The target is a phospholipid-binding protein.

Target sequence: MQLRSDSFENGQPIPAEFAFGRPGDPMALSDNRNPHLAWKDAPAGTRSFVLTVIDPDVPSRRDDVNQPGRSVPADLRRVEFVHWLMADIPPEYTELAAGACSDGVTAHGKHEPFGPPRSVQGMNDFTGFFAGDADMVGEYLGYDGPCPPWNDERVHHYHFRVSALDVATLGLAPGFTLTQLREAMEGHVLASAEWVGTYSLNPAHRG

Starting minibinder sequence: MKVEAELDKEKRYIVVSFYDDETGELIQSLFIMMNRGPNADPDAVTDVSVYKKDGVYILKITYKDGTVEDKPVARYKN

All structures and binding effects described here are computed predictions, not measurements.

## Variant 1: Y13E

What does Y13E, in the binder's second strand, do to the starting design?

Result: It is predicted to weaken binding greatly. Binder Tyr13 rests against target Leu29, whereas the glutamate variant has no reliably modelled pose. A charged carboxylate is probably a poor substitute for an aromatic ring beside leucine. The starting design remains the template, the best design so far, on which each new variant is built.

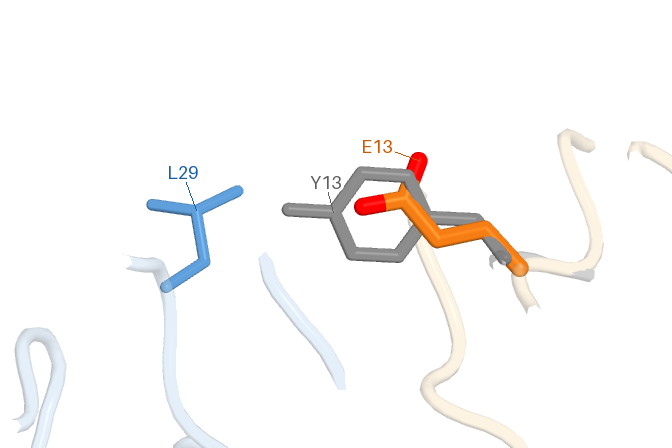
Y13E beside target Leu29, with the old side chain in gray, the new one in orange and the target in blue. Throughout, dashed lines are the polar contacts of just the one model drawn; some don't hold up in repeat predictions, and the text doesn't count them.

## Variant 2: I27L

Does I27L, a swap between isomers in the binder's third strand, matter?

Result: The edit is predicted to strengthen binding and joins the template. Either side chain only grazes target His108, so the contacts do not explain the gain.

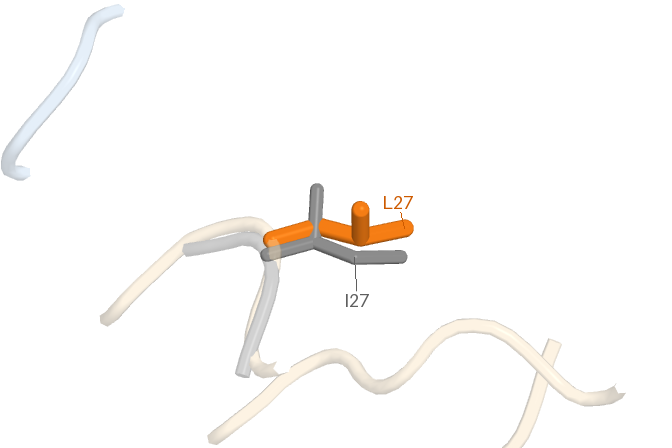
I27L, with no target residue near enough to be drawn.

## Variant 3: Q28S and L30F

How does the template respond to Q28S and L30F together in the third strand?

Result: The pair is predicted to be very damaging and is dropped. In the template, Gln28 lies against target Thr106 and His111 and hydrogen-bonds to the Gly109 backbone, while binder Leu30 sits on target Gly104. The variant cannot be placed with confidence. Lost glutamine contacts or crowding by phenylalanine could be responsible, and this comparison alone cannot separate them.

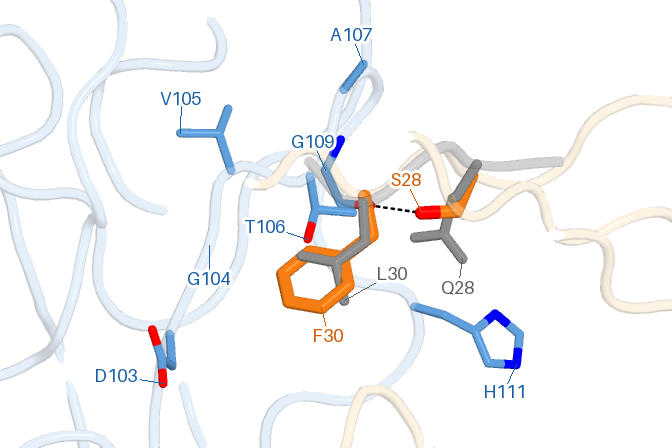
Q28S and L30F with target Asp103 to Ala107, Gly109 and His111.

## Variant 4: N35W and V73Y

What follows from adding two aromatic residues, through N35W in a loop and V73Y in the sixth strand?

Result: The edits are expected to reduce affinity sharply, and neither is kept. Binder Asn35 lightly touches target Arg22 and Asp31, and binder Val73 brushes target Phe114. With both enlarged, no dependable pose emerges. One or both sites may lack room for a ring.

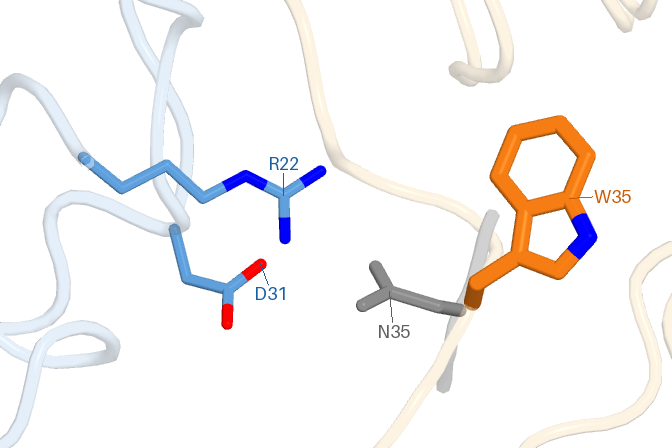
N35W near target Arg22 and Asp31, with the variant overlaid on the template's pose.

## Variant 5: Q28S

What happens when Q28S is made alone?

Result: It is predicted to boost binding and is carried forward. Serine gives up the glutamine's packing and hydrogen bond, and only skims target Thr106 to Gly109. Elsewhere, binder Phe31 gains packing against target Ala107, and binder Met33 against target Arg22. The smaller residue may let the strand settle more favorably. This also points to L30F, alone or in combination, as the problem in variant 3.

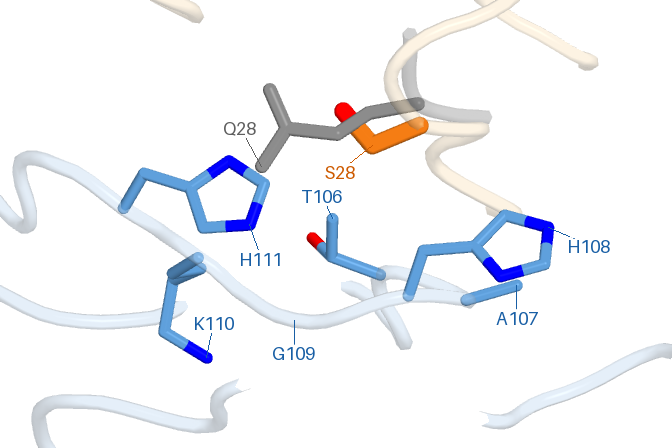
Q28S beside the target stretch from Thr106 to His111.

## Variant 6: R12K and S29E

How does the binder fare with R12K in the second strand and S29E in the third?

Result: The predicted effect is positive, and both edits enter the template. Neither arginine nor lysine at binder position 12 keeps a consistent contact with the target. Binder Glu29 retains the serine's backbone-to-backbone hydrogen bond with target Ala107. The contacts offer no explanation, and neither edit can be credited individually.

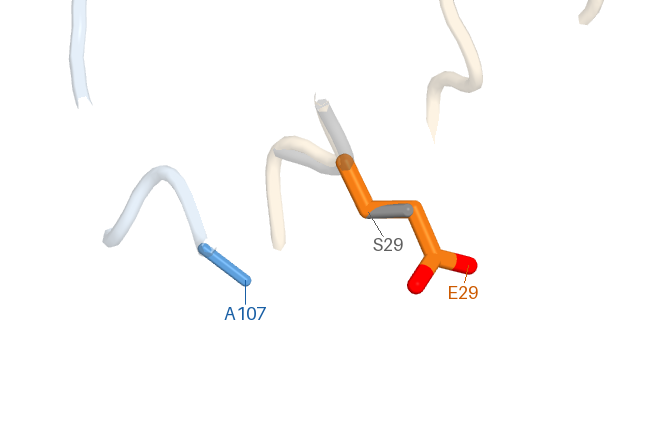
S29E next to target Ala107.

## Variant 7: E29K

What does reversing a charge in the third strand with E29K do?

Result: The edit is predicted to be tolerated, with no clear gain, so the template keeps Glu29. The hydrogen bond to target Ala107 persists. Because it joins two backbones, it plausibly depends little on side-chain charge.

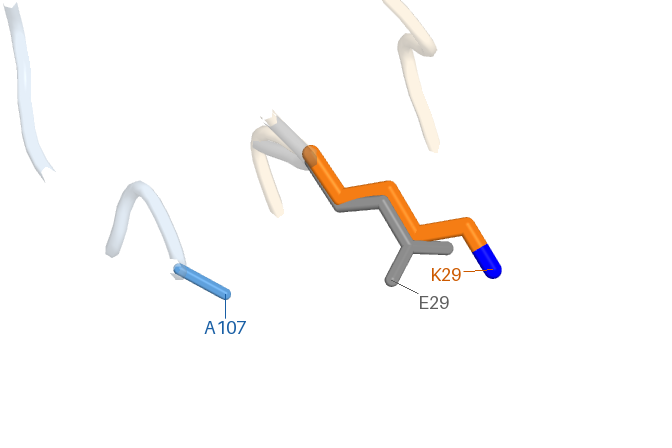
E29K alongside target Ala107.

## Variant 8: L27M

Does L27M, which puts a more flexible side chain in the third strand, change anything?

Result: Predicted binding is about the same, and Leu27 stays. Both side chains make only glancing contact with target His108 and His111, consistent with a peripheral position that accepts either.

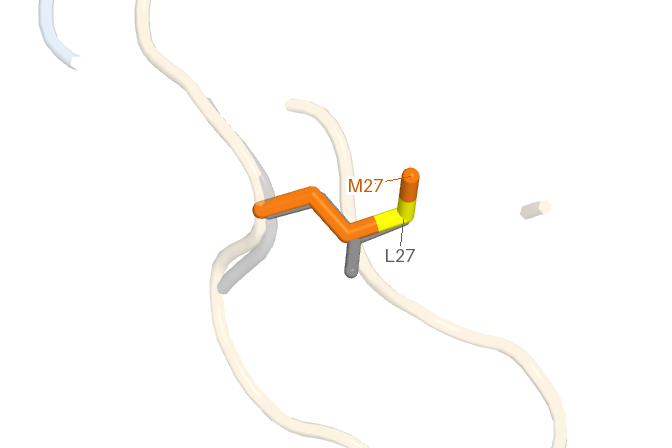
L27M, with no target residue within drawing range.

## Variant 9: M33D

What is the effect of M33D, which trades a hydrophobic third-strand residue for an acid?

Result: Affinity is expected to be essentially unchanged, and the template retains Met33. Methionine packs against target Arg22 and Ser30. Aspartate instead forms a salt bridge with that arginine but sits near the negative charge of target Asp31. The new attraction may roughly offset the repulsion and lost packing.

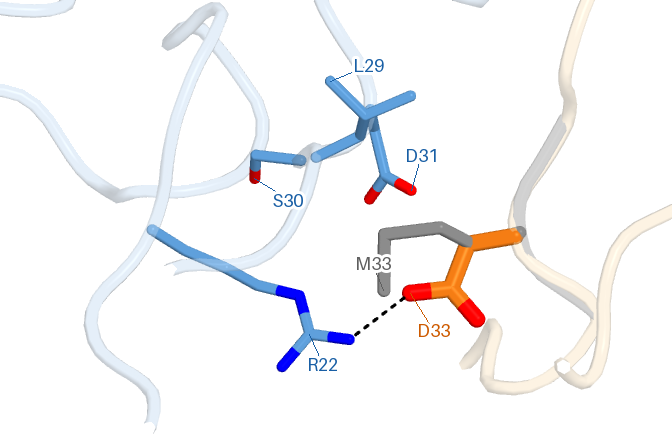
M33D among target Arg22, Leu29, Ser30 and Asp31.

## Variant 10: R36L

What comes of removing a charge from a binder loop with R36L?

Result: The edit is predicted to diminish binding and is not kept. Binder Arg36 forms a salt bridge with target Asp103, although it lies near the like-charged target Arg33. Leucine rests against target Arg22 instead.

Other contacts shift too. Binder Met33 loses target Arg22 and gains target Leu29, binder Tyr13 loses its packing on that leucine, and binder Lys71 comes close to target Arg33. The salt bridge and the original packing seem to be worth more than the leucine's new contact.

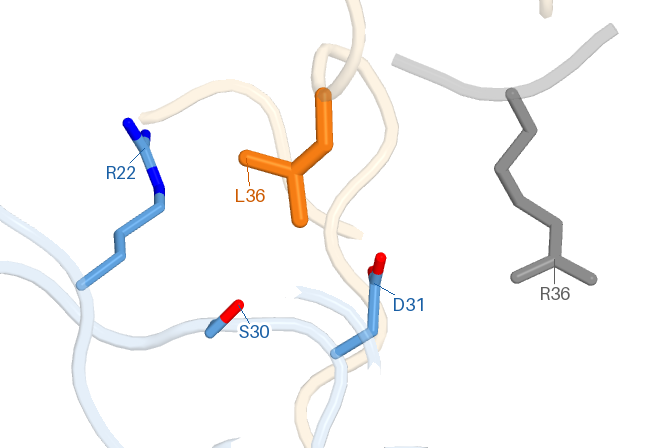
R36L near target Arg22, Ser30 and Asp31, with the template overlaid on the variant's pose.

## Variant 11: E29T

How does E29T, which introduces a branched residue common in strands, compare with the template?

Result: The predicted effect is neutral, so Glu29 remains. Threonine makes the same backbone hydrogen bond with target Ala107 as serine, glutamate and lysine do. The backbone appears to matter most here.

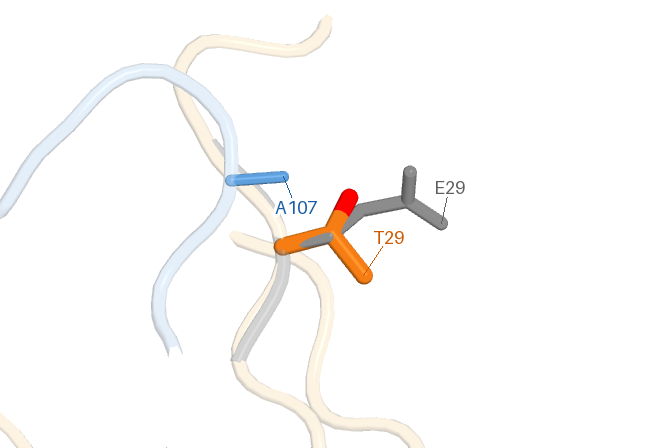
E29T beside target Ala107.

## Variant 12: I32K

What happens when I32K places a positive charge in the third strand?

Result: It is predicted to weaken binding severely, and Ile32 stays. Isoleucine has only marginal contact with target Asp103 and Gly104. Lysine gains a salt bridge to Asp103 and a hydrogen bond to its backbone, but binder Lys71 stops packing against that aspartate. The two lysines may compete for one partner, or the isoleucine may support the binder's own fold. Extra polar contacts do not guarantee a better design.

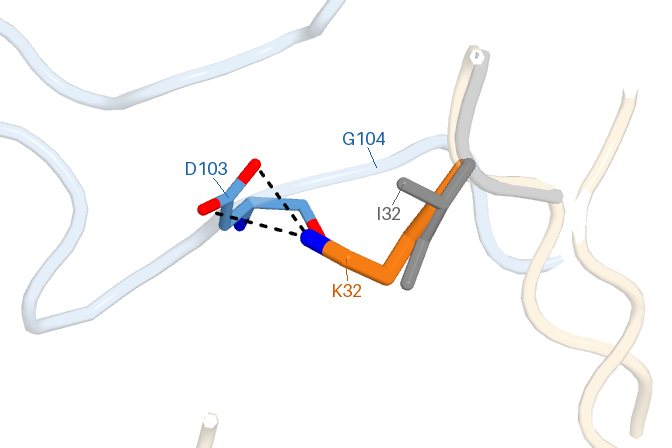
I32K with target Asp103 and Gly104.

## Variant 13: V73W

What does enlarging a sixth-strand side chain with V73W do?

Result: The predicted effect is strongly negative, and the edit is dropped. The slight contact between binder Val73 and target Phe114 gives way to a complex that cannot be modelled confidently. Tryptophan is probably too bulky. That reading also fits V73Y in variant 4, though it does not clear N35W.

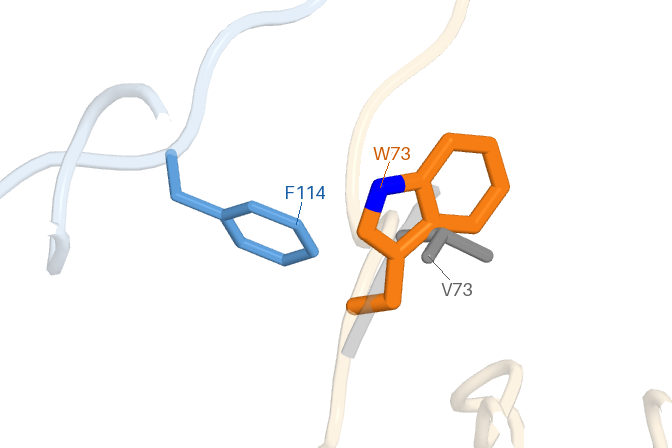
V73W near target Phe114, with the variant superimposed on the template's pose.

## Variant 14: Y13F and K77F

How do Y13F in the second strand and K77F in the terminal loop fare together?

Result: They are expected to reduce affinity greatly, and the template is unchanged. Binder Tyr13 lies against target Leu29, and binder Lys77 just reaches target Glu112, but the variant has no trustworthy pose. Losing the tyrosine hydroxyl, replacing the lysine with a hydrophobic ring, or both could account for this.

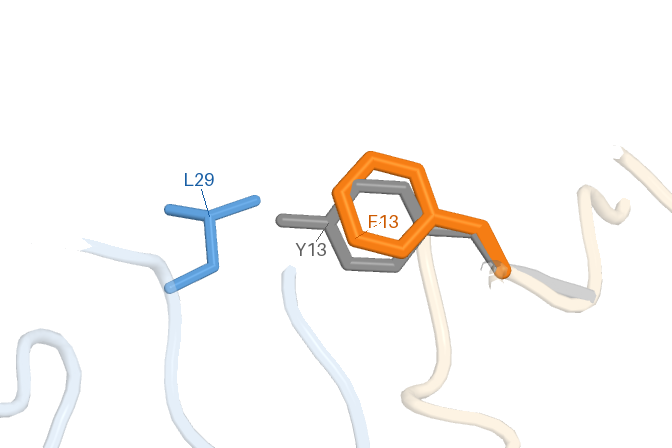
Y13F near target Leu29, with the variant placed on the template's pose.

## Variant 15: K77Q

What is the effect of K77Q, a neutral polar replacement in the terminal loop?

Result: It is predicted to be tolerated but brings no advantage, so Lys77 stays. Glutamine loses the faint contact with target Glu112, suggesting that the lysine's charge is dispensable. This makes Y13F more suspect in variant 14, although phenylalanine at position 77 could carry its own cost.

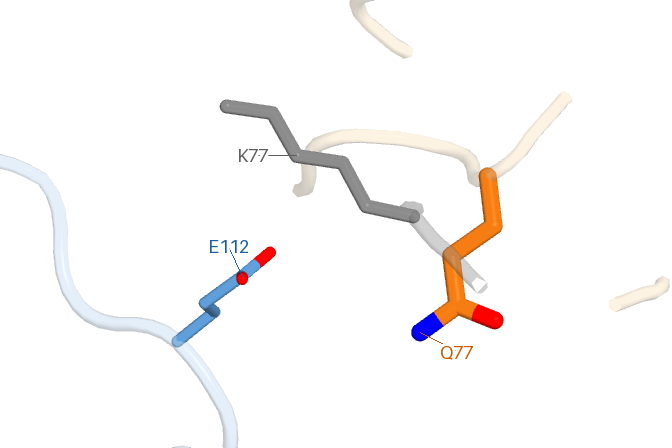
K77Q with target Glu112.

## What the target wants

The best design carries I27L, Q28S, R12K and S29E. It is predicted to bind far more strongly than the starting design, and its interface is modelled with confidence.

Final minibinder sequence: MKVEAELDKEKKYIVVSFYDDETGELLSELFIMMNRGPNADPDAVTDVSVYKKDGVYILKITYKDGTVEDKPVARYKN

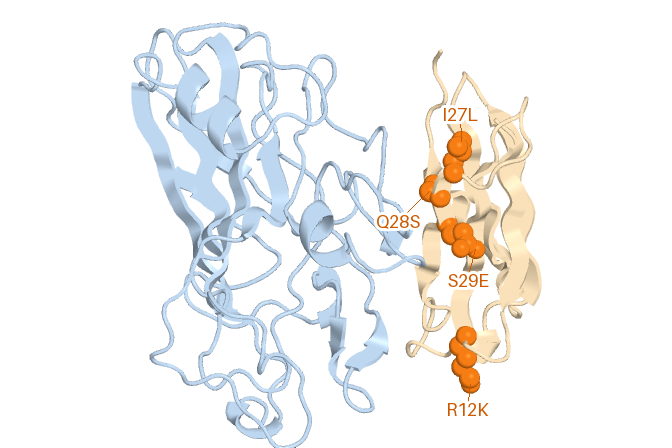
The whole final complex, with the target in pale blue, the binder in pale orange and the side chains that differ from the start as orange spheres.

The predictions favor a binder strand that pairs with the target backbone, joining binder positions 29 and 31 to target Ala107 and Val105. Position 29 accepts glutamate, lysine or threonine. Nearby, small serine is preferred to glutamine at 28, and leucine or methionine suits 27.

Around this strand, the favored design packs binder Tyr13 against target Leu29, binder Leu30 against target Gly104, and binder Phe31 against target Ala107. Binder position 33 can meet target Arg22 with either methionine or aspartate. Positively charged binder Arg36 and Lys71 form salt bridges with target Asp103, while binder Val56, Pro72 and Arg75 gather around target Phe114.

In the binder, the predictions argue against glutamate at 13, lysine at 32, leucine at 36 and tryptophan at 73, and probably phenylalanine at 30. Y13F, N35W, V73Y and K77F also call for caution, although each appears only in a pair.